Researcher: An isoleucine on a helix, with nanobody side chains gathered around it, marks this site on a bacterial ferritin-like diiron domain-containing protein.

The target sequence is: MNTQKVNKILNEIMEYELAGVVRYTHYSLMITGPYRLPIVEFLKEQANESLQHAQQAGEILTGLDGHPSQKIAKIV

The starting nanobody is: EVQLVESGGGVVQPGGSLRLSCVASRIPVSKYAMAWYRQTPGNQRDWLATIIFRDIKLYADSVKGRFTVSRDNAKNTVYLQMNSLRPEDTALYYCRDFSKSYWGQGTLVTVSS

This is the structural model for those sequences.
Amino acid sequence: MNTQKVNKILNEIMEYELAGVVRYTHYSLMITGPYRLPIVEFLKEQANESLQHAQQAGEILTGLDGHPSQKIAKIV
Amino acid sequence: EVQLVESGGGVVQPGGSLRLSCVASRIPVSKYAMAWYRQTPGNQRDWLATIIFRDIKLYADSVKGRFTVSRDNAKNTVYLQMNSLRPEDTALYYCRDFSKSYWGQGTLVTVSS
């Protein structure tokens, strides 16, 4: 069974989701103004979801005998 | 106790279609990576398809274009739609939760004339 292509895709997905953790955490710290608290809570929830998604991709990847990347996708 | 129950197997002619179901208990299929495998006698279980968050779907080359994995979160069920079936697809089909390595008991698919 050739899983190299699938494992490459899964690593890219995982790297993207880890970038999301960083990005949403950063955004949550930048929010100011009268609606700050509910927006911060939403952004924290998005960061947690990105982490869960990265874990899903990584679990499949390792279950298919792939090696999980330590790279994080570009953060803007 | 976590259980995965596969169903929908049977006997079908080559070129036919079947839809397998995997009903999960005590785990939400929406939160876990769910997969389909199959096993022929004397061989290891072969990975076929996986569904993850946002319904991202991944397939082994042997079934890509013929099989489709999906899920219904309200019914806590994962499906495998199998089209253009071949005699080589005859096997015991299993559903799996990747995160916790739970397996079902399997459902038999036989493709023969």

How do they meet?

Modeller: All structures and binding outcomes here are computed predictions, not measurements. Numbering runs sequentially along each chain, without an antibody scheme.

That isoleucine is target I60, contacted by binder A33, T50, I52 and F98. Binder W47, I56 and L58 cover a hydrophobic patch including target V6, L10 and I13. Binder F53 lies against target I13, E17, H53 and Q56, while binder R54 forms a salt bridge with target E17.

Researcher: What happens with S30T, A33S, I56H and L58E in the nanobody?

Modeller: Computed binding falls sharply, and no reliable pose emerges. In CDR2, I56 normally covers target I13, and L58 covers target V6 and L10. Polar or charged replacements probably suit that greasy surface poorly, though no edit is isolated.

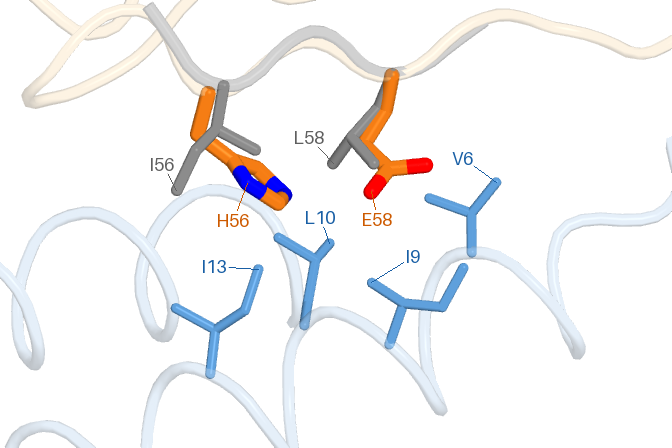
L58E and I56H are overlaid on the parent pose near target V6, I9, L10 and I13, with old side chains gray, new ones orange and target residues blue. Throughout, dashed lines are the polar contacts of just the one model drawn; the text follows the consensus of the predictions, so the two can differ.

Researcher: And S30Y, F53S and L58V?

Modeller: This step ranks far worse than the parent sequence, with no trustworthy placement. Serine removes the ring lying against target I13 and H53, and valine shortens the reach toward target V6 and L10. Either could matter, as could the added bulk at binder position 30.

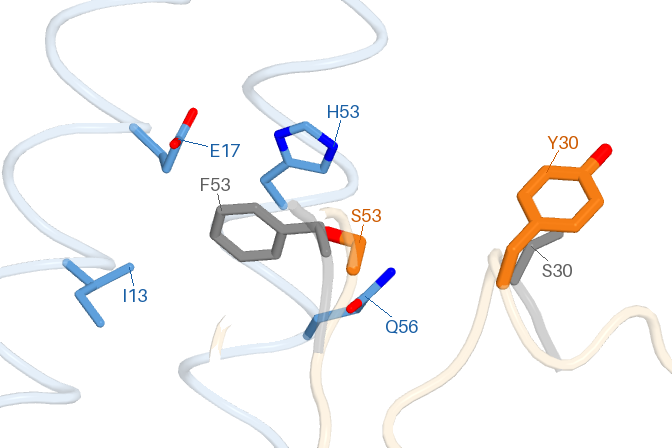
F53S and S30Y are overlaid on the parent pose, with target I13, E17, H53 and Q56.

Researcher: What about S30Y, A33L, I52V and S99T?

Modeller: They are predicted to weaken binding greatly. Binder A33 and I52 both meet target I60 in the parent sequence, and CDR3's S99 hydrogen-bonds to target E59. Resizing these side chains may spoil the fit, but the new pose is too uncertain to tell.

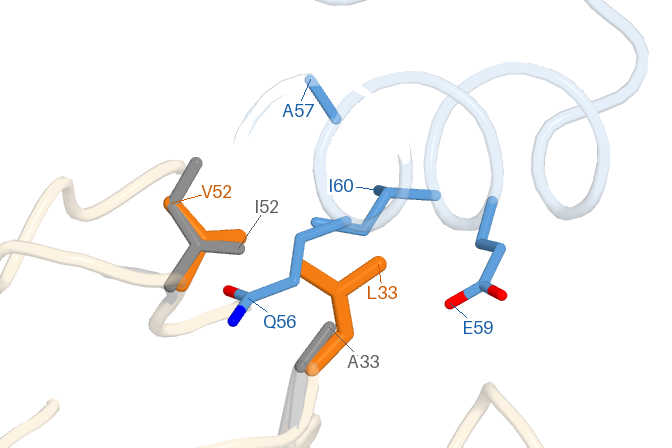
A33L and I52V are overlaid on the parent pose near target Q56, A57, E59 and I60.

Researcher: How do F53H, R54G and S99P fare?

Modeller: They underperform badly in silico, without a dependable pose. The ring becomes more polar, glycine cannot form the salt bridge to target E17, and proline lacks a hydroxyl for target E59. Their individual effects cannot be separated.

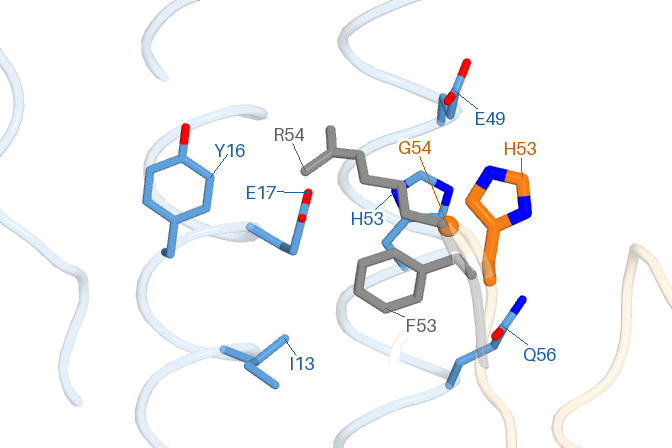
F53H and R54G are overlaid on the parent pose near target I13, E17, H53 and Q56.

Researcher: What does F53N do alone?

Modeller: Computed binding goes down steeply, and the placement becomes uncertain. Asparagine probably cannot replace the broad aromatic face that this CDR2 residue spreads between target I13 and H53.

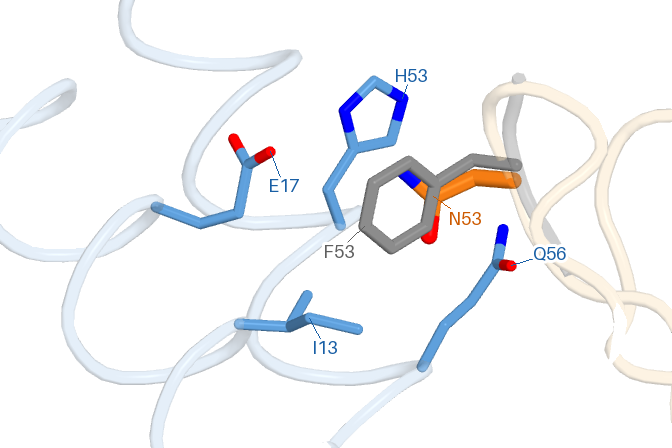
F53N is overlaid on the parent pose beside target I13, E17, H53 and Q56.

Researcher: And K31T, in CDR1?

Modeller: It ranks about the same, so the parent sequence stays. The backbone hydrogen bond to target Q56 persists with threonine, which may explain the tolerance.

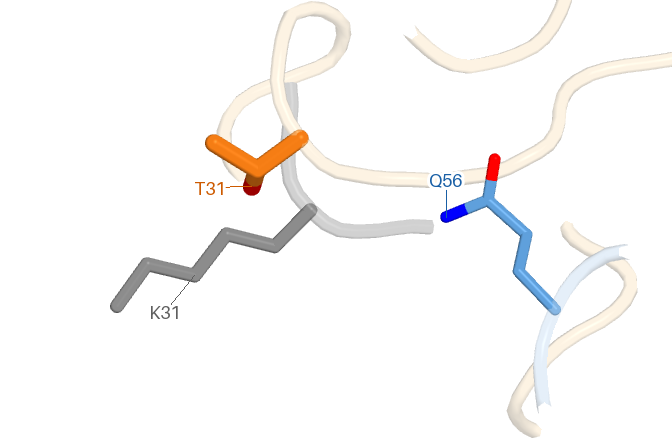
K31T is shown beside target Q56.

Researcher: What about K31R?

Modeller: Computed binding is essentially unchanged, and the edit is not kept. Arginine preserves the same backbone bond, suggesting that side-chain length and charge matter little here.

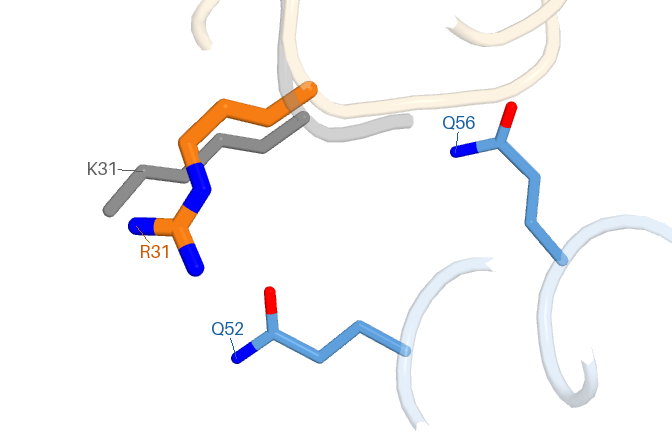
K31R is shown with target Q52 and Q56.

Researcher: How does I52T compare?

Modeller: It is predicted to impair binding. Isoleucine rests against target I60, whereas the variant has no reliable pose. Smaller, more polar threonine likely offers that hydrophobic neighbour too little.

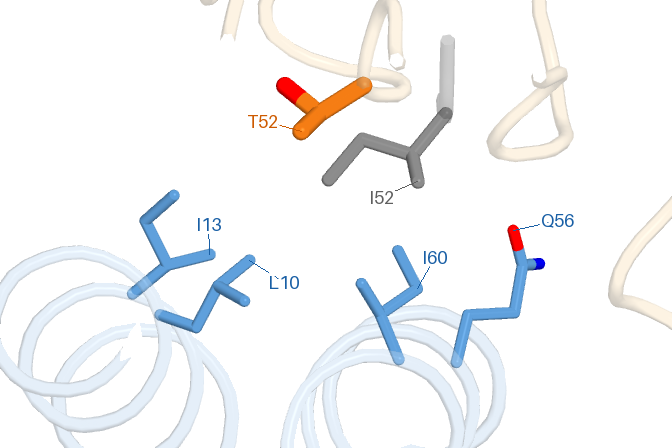
I52T is shown among target L10, I13, Q56 and I60.

Researcher: And F53I?

Modeller: It ranks far worse and cannot be placed with confidence. Isoleucine is hydrophobic, so together with F53N this suggests that the surface around target I13 and H53 needs phenylalanine's size or flat shape.

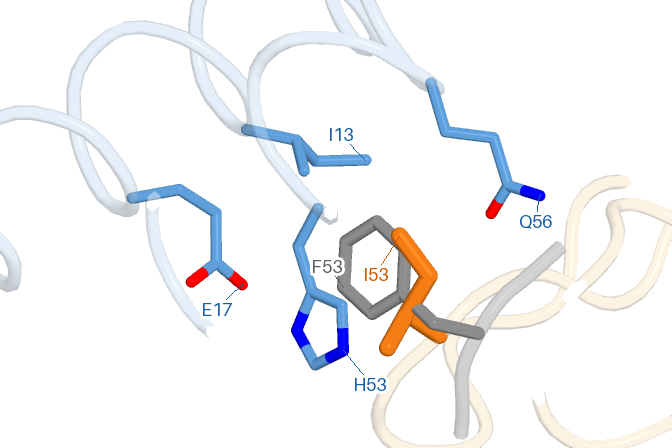
F53I is overlaid on the parent pose near target I13, E17, H53 and Q56.

Researcher: What comes of Y32R, in CDR1?

Modeller: It is predicted to improve binding and enters the parent sequence. Both tyrosine and arginine only graze target Q56. Binder K64 no longer sits near the like-charged target K5, but that also happens with the neutral edits at binder position 31, so the contacts leave this gain unexplained.

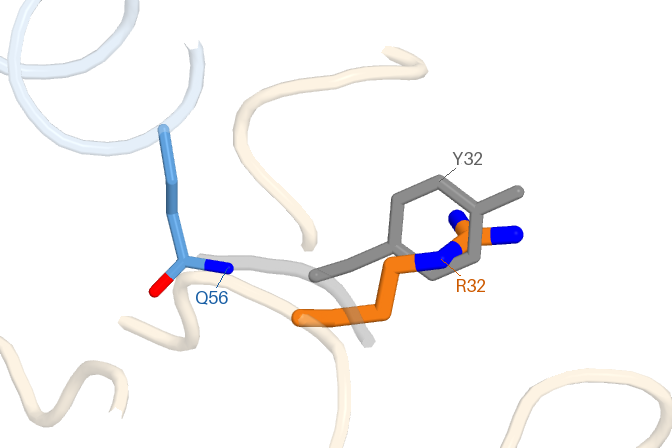
Y32R is shown near target Q56.

Researcher: What does K57T do on that background?

Modeller: Computed binding holds about level, and lysine stays. Neither residue at this CDR2 position makes lasting contact with the target.

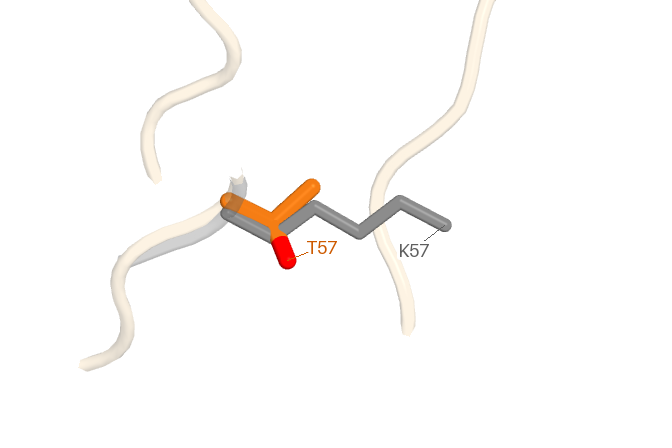
K57T is shown with no target residue close enough to draw.

Researcher: And I52M?

Modeller: It outperforms the parent sequence in silico and is carried forward. Isoleucine contacts target Q56 and I60, while methionine keeps I60 and reaches target L10 and A57. A longer, flexible nonpolar chain plausibly fills the space between the helices better, consistent with the loss on shrinking to threonine.

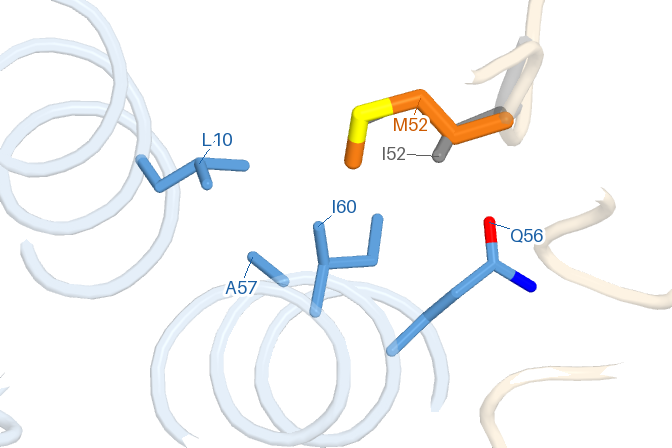
I52M is shown among target L10, Q56, A57 and I60.

Researcher: What about K57T with that methionine present?

Modeller: It again ranks about the same and is set aside. The position still has no consistent partner on the target.

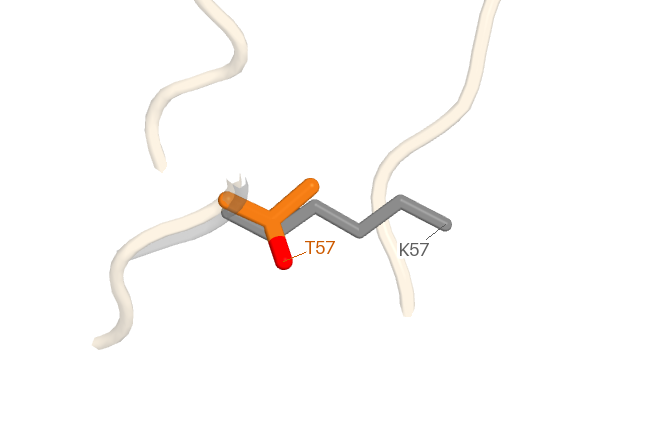
K57T is shown without any nearby target residue.

Researcher: How about K57T together with Y59P, S99R and S101N?

Modeller: Computed binding goes up, and all these edits join the parent sequence. In CDR3, S99 by now only brushes target E59, whereas arginine lies against it and forms a salt bridge. Binder Y59 skims target V6, while P59 makes a backbone-to-backbone hydrogen bond with target M1, which framework D61 also engages. Binder positions 57 and 101 make no steady contact.

Meanwhile, binder F53 and R54 lose target E17, salt bridge included, and binder A33 loses target Q56. The new contacts may outweigh those losses, but no single edit can take credit.

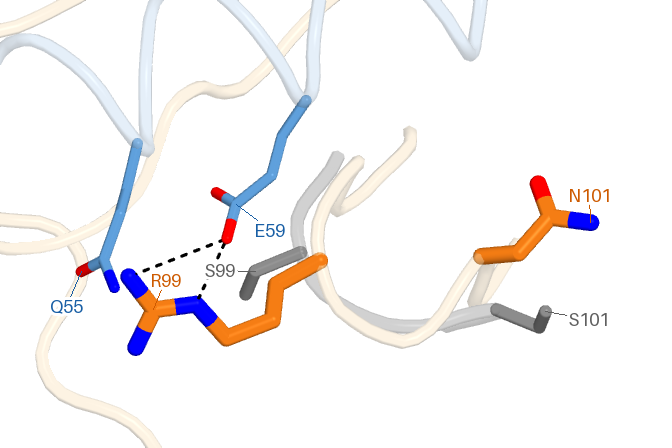
S99R and S101N are shown with target Q55 and E59.

Researcher: What follows from K31T, L58F and K100D?

Modeller: This step is predicted to strengthen binding and becomes the parent sequence. Binder L58 touches target M1 and L10 at this point, while phenylalanine covers target V6, I9 and L10. The broader ring may suit that hydrophobic helix face, though its effect is not isolated. Binder T31 retains the backbone bond to target Q56, and binder position 100 has no stable contact before or after.

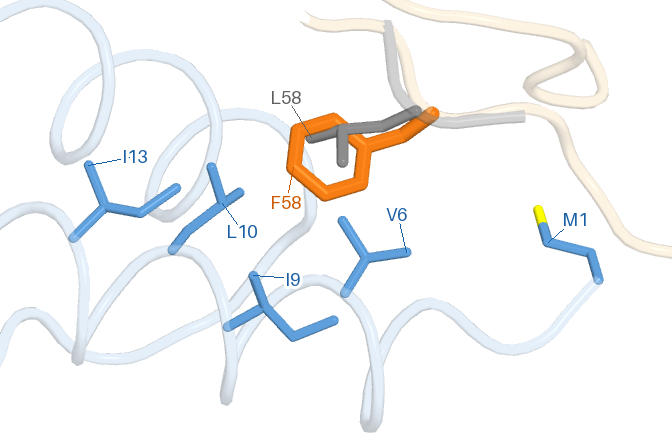
L58F is shown against target M1, V6, I9, L10 and I13.

Researcher: And R32F, A33F and R99K?

Modeller: Computed binding drops heavily, with no credible pose, so the parent sequence stands. Phenylalanine may crowd target I60 where alanine fits, and lysine may not reproduce arginine's pairing with target E59. The previously favorable binder R32 also disappears, so the cause remains open.

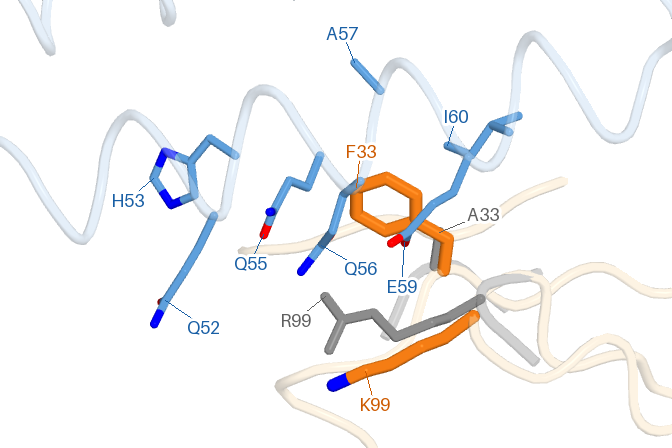
A33F and R99K are overlaid on the parent pose near target Q55, Q56, E59 and I60.

Researcher: Which design ranks best overall?

Modeller: The one carrying K31T, Y32R, I52M, K57T, L58F, Y59P, S99R, K100D and S101N. It ranks far better than the start, with a confidently predicted interface.

Its sequence is: EVQLVESGGGVVQPGGSLRLSCVASRIPVSTRAMAWYRQTPGNQRDWLATIMFRDITFPADSVKGRFTVSRDNAKNTVYLQMNSLRPEDTALYYCRDFRDNYWGQGTLVTVSS

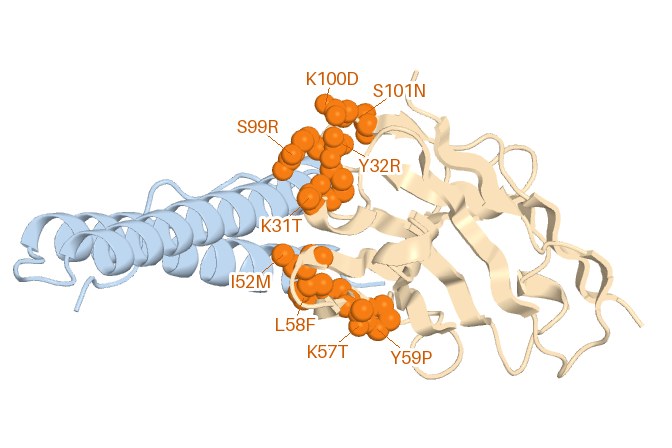
The final complex shows the target in pale blue and the binder in pale orange, with side chains that differ from the start as orange spheres.

Researcher: What does this target want from a binder?

Modeller: The predictions favor close hydrophobic cover of its helices. Around target I60, that means binder A33, T50 and F98, with a long nonpolar M52. Binder F53 supplies an aromatic face for target I13 and H53, framework W47 covers target V6 and L64, and binder F58 meets target V6, I9 and L10.

They also favor arginine at binder position 99, opposite target E59, and at 32, for unclear reasons. Support for F58, R99 and a small residue at 33 comes from combined edits. Binder position 31 bonds through its backbone and accepts lysine, threonine or arginine.

The predictions argue against replacing binder F53 or making position 52 small and polar and, more tentatively, against bulk at 33 or charge at 58.